# Side-chain changes in a minibinder against a plant histone deacetylase

The target was a histone deacetylase, or possibly one domain of it, from the flowering-plant group Pentapetalae.

Target sequence: MEFWGVEVKSGQPLKVNLGEGKVLHLSQACLGEIKNTKSSDSVCLYVNVDGKKLVLGTLNSEKLPQQLFDLVFDKDFQISHNWKNGSVFFYGYKADQPIDGPSYPSRI

The site lay mostly on β-strands, where the target's N-terminal segment and parts of its central and later sequence presented a mixture of aromatic, aliphatic and polar side chains. The binder was an 86-residue miniprotein.

Starting sequence: GDLYITQDKDGNIHVYREDDGKRVEIYSDDLREEDFAGYKSIRIVIEPEMLKNLKALNKFIKKLPKAYPDIPIIIEFPNGAEIVLN

All structures and binding effects described here were predicted by computation, and none was measured in the laboratory. In each round, a script altered the template, meaning the best design so far. The first template was the starting design, which could not be placed on the target with confidence.

## Round 1: tyrosine in place of Ile83

Ile83, in the binder's sixth strand, had no assignable contacts. Relative to the template, the tyrosine variant was predicted to bind about equally well, and it was not kept. Tyr83 lay against the target's Tyr93 and hydrogen-bonded to it, but this pairing brought no evident advantage.

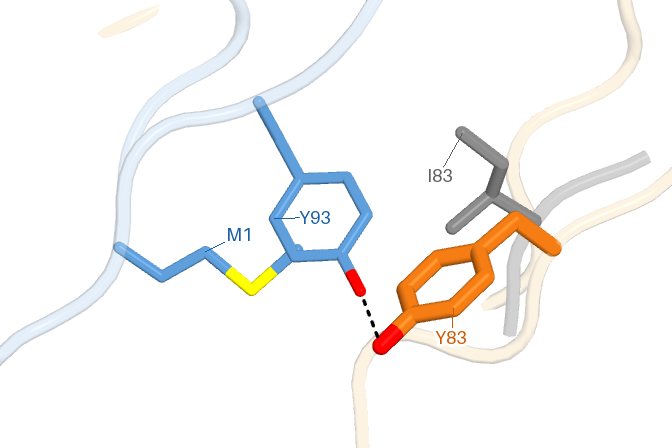
Tyrosine (orange) in place of Ile83 (gray), with target Met1 and Tyr93 (blue) and the old binder overlaid on the new pose. Only one of the repeated predictions is pictured each time, with dashes for its possible hydrogen bonds; the text follows the consensus of the predictions, so the two can differ.

## Round 2: threonine in place of Leu51, asparagine in place of Phe77

Neither Leu51, in the binder's first helix, nor Phe77, in a loop, had defined partners. The double change compromised predicted affinity and was discarded. The variant had no reliable pose. Losing hydrophobic surface may have hurt, but the two changes could not be separated.

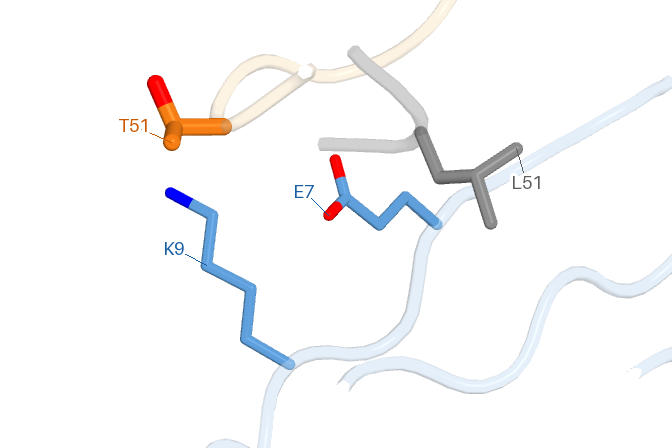
Threonine in place of Leu51, with target Glu7 and Lys9 and the old binder overlaid on the new pose.

## Round 3: valine in place of Ile83

This change removed one carbon from the binder's Ile83, whose contacts were unknown. Valine was expected to leave the binder holding the target about as tightly, and the template stood. The binder's placement remained uncertain.

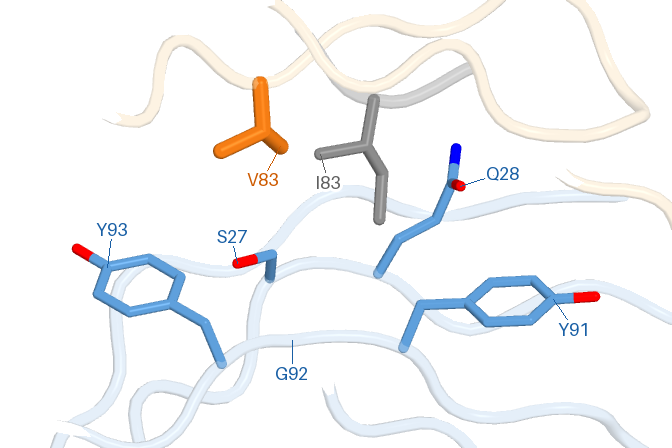
Valine in place of Ile83, with target Ser27, Gln28, Tyr91, Gly92 and Tyr93.

## Round 4: methionine in place of Pro48

Pro48, in the binder's first helix, had no established contacts. Computed affinity after the change to methionine stood below that of the template, so proline stayed. No dependable pose was available to explain the loss.

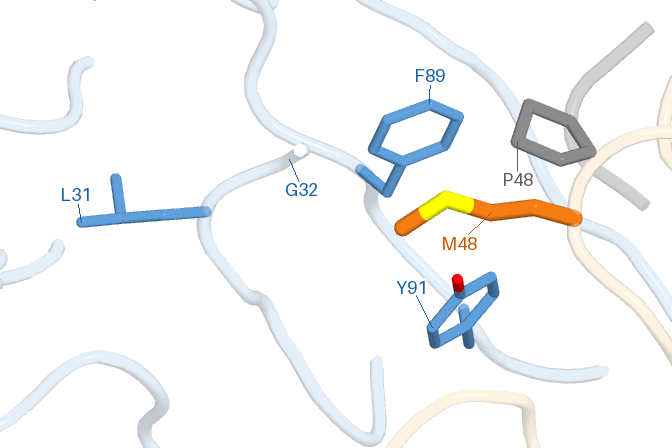
Methionine in place of Pro48, with target Leu31, Gly32, Phe89 and Tyr91.

## Round 5: glutamine in place of Glu82

Glutamine removed the charge of the binder's Glu82, a sixth-strand residue without known partners. The variant's predicted affinity sank below the template's, and it was dropped. Its contacts were too uncertain to suggest a cause.

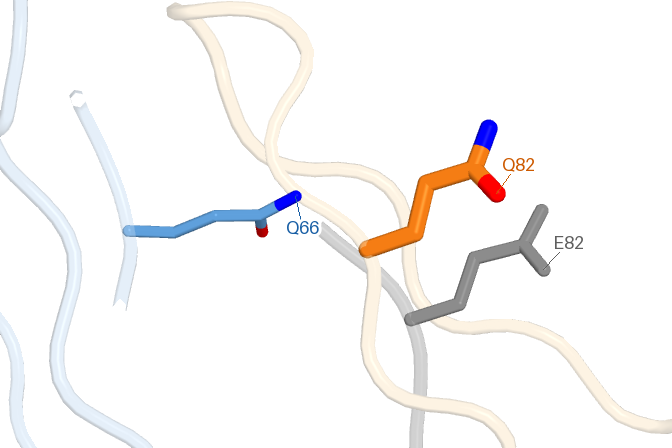
Glutamine in place of Glu82, with target Gln66.

## Round 6: arginine in place of Lys62

Lys62, in the binder's first helix, had no resolved contacts. Relative to the template, the arginine variant was modelled as binding much the same and was not adopted. It preserved the positive charge and still lacked a settled pose.

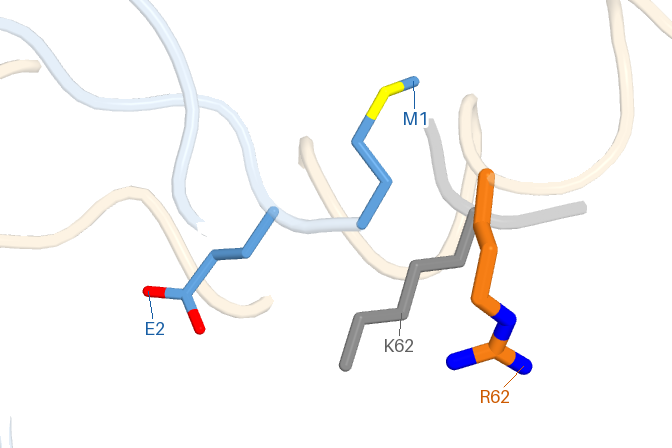
Arginine in place of Lys62, with target Met1 and Glu2.

## Round 7: tryptophan in place of Ile61

A large aromatic side chain replaced the binder's Ile61, another helix residue with undefined contacts. The change spared predicted affinity without improving it, so isoleucine remained. The added bulk produced no trustworthy placement.

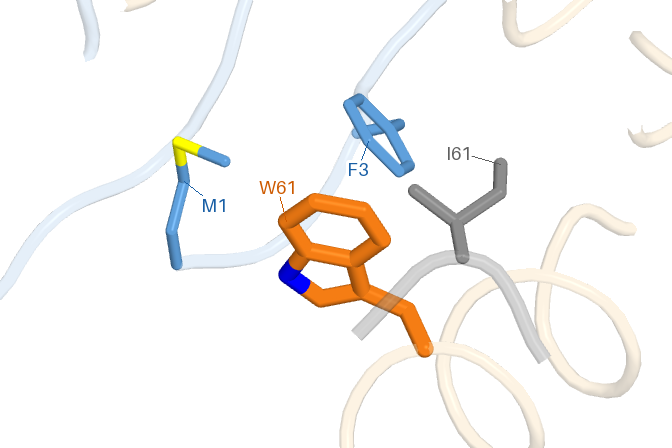
Tryptophan in place of Ile61, with target Met1 and Phe3.

## Round 8: leucine in place of Phe77, valine in place of Asn79

Both residues lay in a binder loop that had no assignable partners. Together, the changes were predicted to leave the binder holding the target more tightly, and the variant became the template.

A defined pose emerged. Leu77 rested against the target's Phe3, Gln28 and Tyr91. Val79 touched the target's Cys30 and Gln66, while its backbone hydrogen-bonded to Gln28. Compact aliphatic side chains plausibly helped the loop settle onto the strands, although neither change could be credited alone.

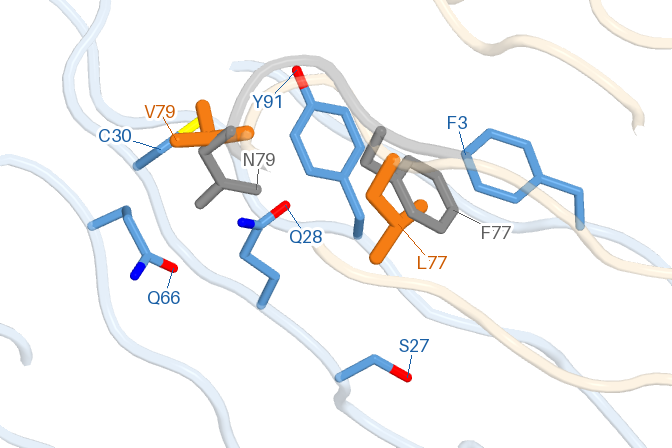
Leucine in place of Phe77 and valine in place of Asn79, with target Phe3, Gln28, Cys30, Gln66 and Tyr91 and the old binder overlaid on the new pose.

## Round 9: glutamine in place of Leu54

Leu54, in the binder's first helix, lay against the target's Phe3. Predicted affinity after the change to glutamine stood above that of the template, and the change was carried forward.

Gln54 kept the Phe3 contact, reached the target's Trp4 and hydrogen-bonded to the backbone of its Gly5. The binder's Lys62 also gained packing against the target's Glu2. Glutamine probably suited this position because its methylene groups could cover aromatic surface while its amide engaged an exposed strand backbone.

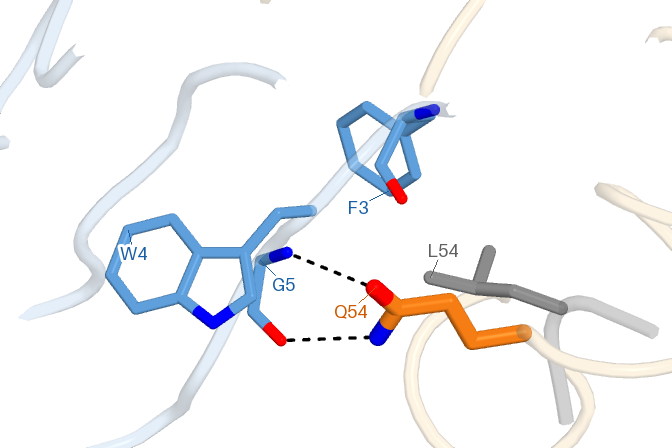
Glutamine in place of Leu54, with target Phe3, Trp4 and Gly5.

## Round 10: arginine in place of Lys62

The binder's Lys62 now lay along the target's Glu2 and formed a salt bridge with it. The arginine variant's computed affinity stayed about level with the template's, and lysine was retained. Arg62 kept the salt bridge without the packing, suggesting that either positive side chain could serve.

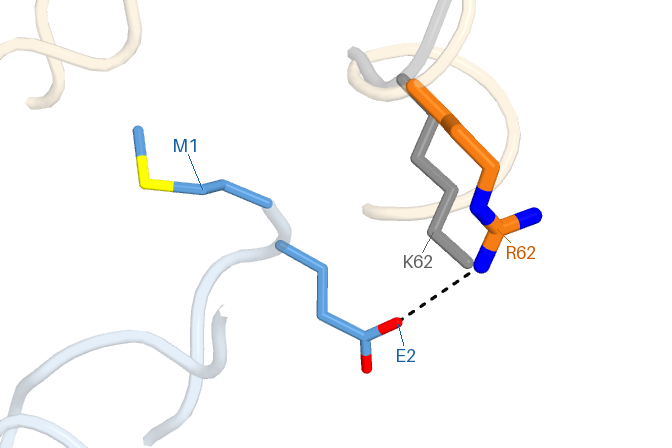
Arginine in place of Lys62, with target Met1 and Glu2.

## Round 11: arginine in place of Ala81

Ala81, in a binder loop, only grazed the target's Gln28 and Leu68. Relative to the template, the arginine variant was predicted to bind better, and it became the new template.

Arg81 packed against the target's Leu68, hydrogen-bonded to the backbone of Ser27 and Phe69, and formed a salt bridge with Asp70. The binder's Ile83 lost its contact with the target's Ser27. The longer side chain probably helped by reaching surface that alanine left uncovered, though the contributions of packing and polar bonds could not be separated.

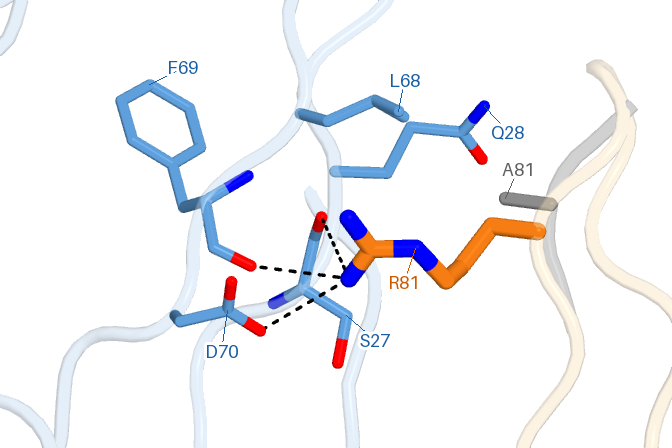
Arginine in place of Ala81, with target Ser27, Gln28, Leu68, Phe69 and Asp70.

## Round 12: lysine in place of Ile46, phenylalanine in place of Leu85

Of these binder loop residues, Ile46 touched the target's Phe3 and Tyr91, and Leu85 touched its Met1. The double change severely compromised predicted affinity and was rejected.

Lys46 retained the Phe3 contact but lost Tyr91, while Phe85 spread across the target's Met1, Glu2 and Phe3. The binder's Pro78 gained contact with the target's Cys30, and the binder's Lys62 no longer packed against Glu2. Placing a charge in a hydrophobic patch was a plausible cause, but the bulkier Phe85 may also have contributed.

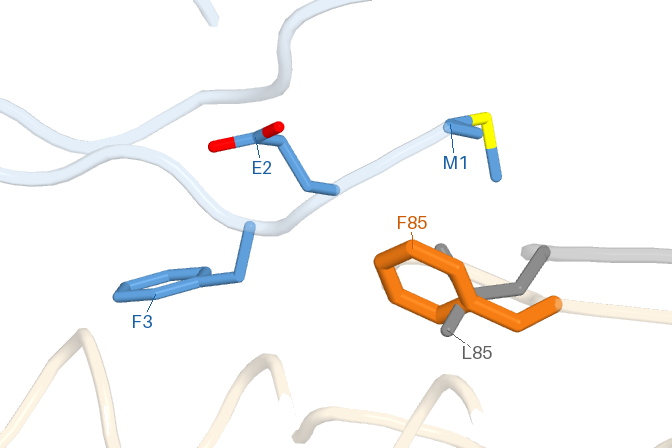
Phenylalanine in place of Leu85, with target Met1, Glu2 and Phe3.

## Round 13: histidine in place of Leu77

The binder's Leu77 sat against the target's Gln28 and Tyr91. Histidine was expected to leave the binder holding the target far less tightly, so leucine stayed. The variant could no longer be placed reliably. A flat, polar ring was presumably a poor substitute for leucine's aliphatic packing.

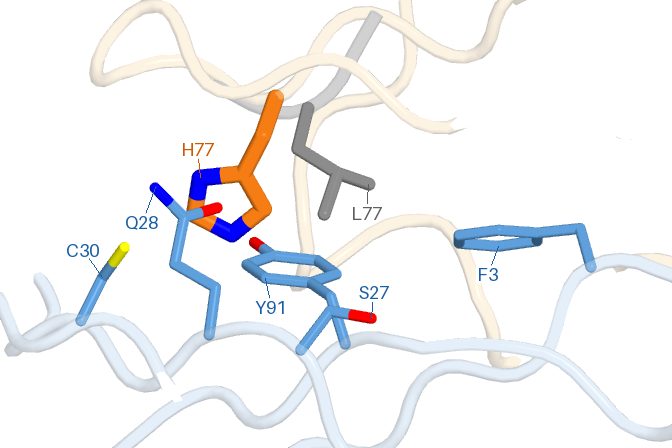
Histidine in place of Leu77, overlaid on the earlier design's pose, with target Phe3, Ser27, Gln28, Cys30 and Tyr91.

## Round 14: isoleucine in place of Leu51

From the binder's helix, Leu51 contacted the target's Phe3, Gly5, Val6, Phe89 and Tyr91. Modelled affinity after the change to isoleucine stood roughly level with that of the template, which was kept. Ile51 held these contacts except Phe3, and the binder's Gln54 lost the target's Trp4. The patch apparently tolerated different branching in a hydrophobic residue of the same size.

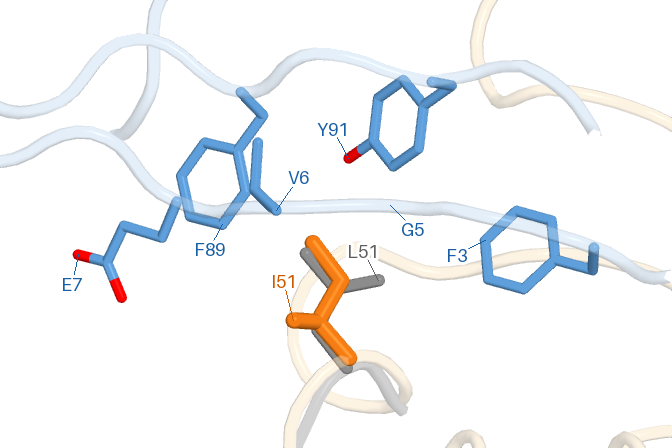
Isoleucine in place of Leu51, with target Phe3, Gly5, Val6, Glu7, Phe89 and Tyr91.

## Round 15: tyrosine in place of Ile46

The binder's Ile46, which rested on the target's Phe3 and Tyr91, was here changed alone. The tyrosine variant's predicted affinity sank far below the template's, and it was discarded.

Tyr46 kept both partners and added a hydrogen bond to Tyr91, but the binder's Pro48 lost contact with the target's Phe89. The larger ring may have displaced the neighbouring helix, at a cost that the new bond did not repay.

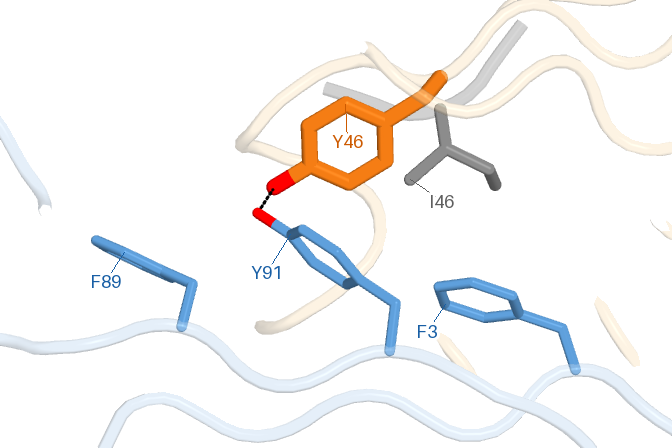
Tyrosine in place of Ile46, with target Phe3, Phe89 and Tyr91.

## Round 16: leucine in place of Pro48

Pro48, early in the binder's helix, lay against the target's Phe89. Relative to the template, the leucine variant was computed to bind worse and was not kept.

Leu48 touched the target's Phe89 and Tyr91, and the binder's Glu49 and Gln54 gained packing against the target's Phe89 and Gly5, respectively. However, the binder's Val79 lost its backbone hydrogen bond to Gln28, and Arg81 lost its salt bridge to Asp70. Replacing the compact, rigid proline may have shifted the binder, adding local contacts at the expense of the distant loop.

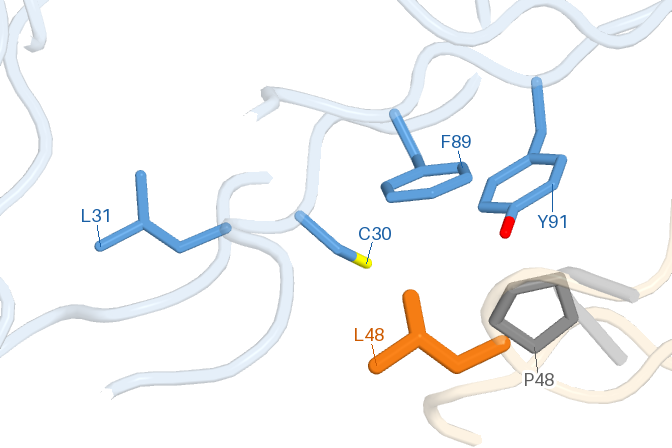
Leucine in place of Pro48, with target Cys30, Leu31, Phe89 and Tyr91.

## Round 17: alanine in place of Val79, glutamate in place of Arg81

The binder's Val79 touched the target's Gln66 and bonded through its backbone to Gln28. Arg81 engaged the target's Ser27, Leu68, Phe69 and Asp70. The double change spared predicted affinity, and the template stood.

Ala79 preserved valine's contacts and also packed against Gln28, whereas Glu81 retained only the Leu68 contact. Tolerance of the charge reversal suggested that reaching Leu68 mattered more than arginine's polar bonds, although Ala79 could have offset a loss.

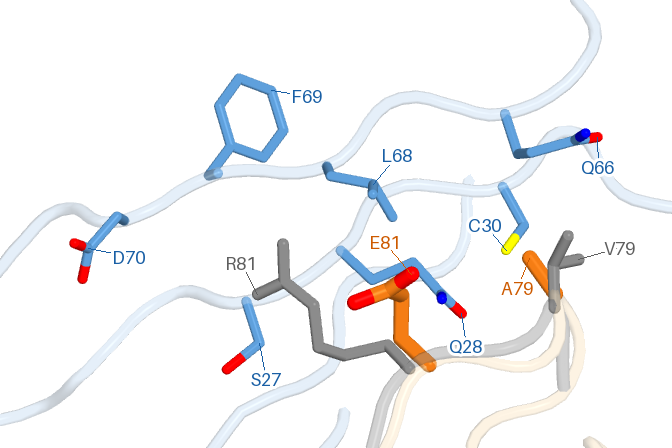
Alanine in place of Val79 and glutamate in place of Arg81, with target Ser27, Gln28, Gln66, Leu68, Phe69 and Asp70.

## Round 18: phenylalanine in place of Pro78

The binder's loop residue Pro78 rested on the target's Tyr91. Phenylalanine was predicted to leave the binder holding the target much less tightly, and it was rejected. No reliable pose remained. Proline may have held the loop in shape, or the larger ring may not have fitted.

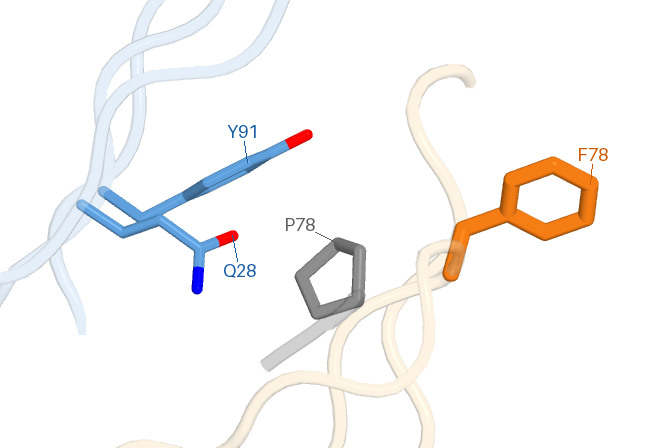
Phenylalanine in place of Pro78, with target Gln28 and Tyr91.

## The resulting design and the target's preferences

The best design was the template established in round 11, carrying Gln54, Leu77, Val79 and Arg81. It was predicted to bind far better than the starting design, and its interface was modelled with moderate confidence.

Final sequence: GDLYITQDKDGNIHVYREDDGKRVEIYSDDLREEDFAGYKSIRIVIEPEMLKNQKALNKFIKKLPKAYPDIPIIIELPVGREIVLN

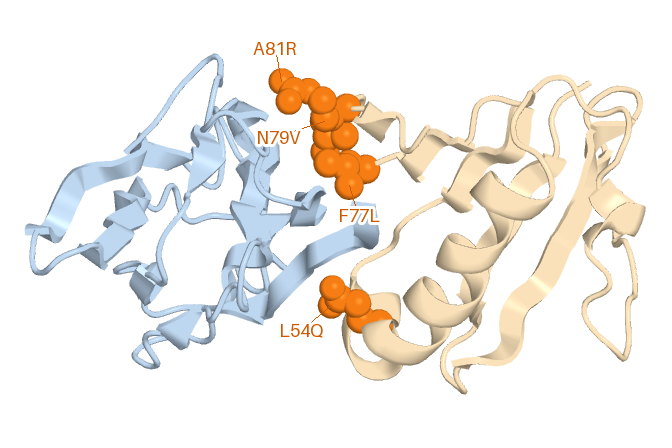
The whole final complex, with the target in pale blue, the binder in pale orange and side chains differing from the start as orange spheres.

The predictions favored compact hydrophobic side chains over the target's aromatic patch of Phe3, Phe89 and Tyr91. The binder supplied these through Ile46, Pro48, leucine or isoleucine at position 51, Leu77 and Pro78. Along the target's N-terminal strand, they favored glutamine at binder position 54, which bonded to the backbone, and accepted lysine or arginine at 62, opposite Glu2.

In the binder's loop, the favored arrangement appeared to be a small nonpolar residue at 79, with its backbone bonded to the target's Gln28, and a side chain at 81 long enough to reach the target's Leu68, perhaps regardless of charge. The binder's Asn58 and Ile75 also met the target's Phe3, Ile83 met Gly92 and Tyr93, and Leu85 met Met1, but none was varied alone in this pose.

The predictions disfavored histidine at binder position 77, aromatic rings at 46 or 78, longer side chains in place of Pro48, and Lys46 combined with Phe85. Added contacts did not improve predicted binding when they accompanied these departures from compact packing.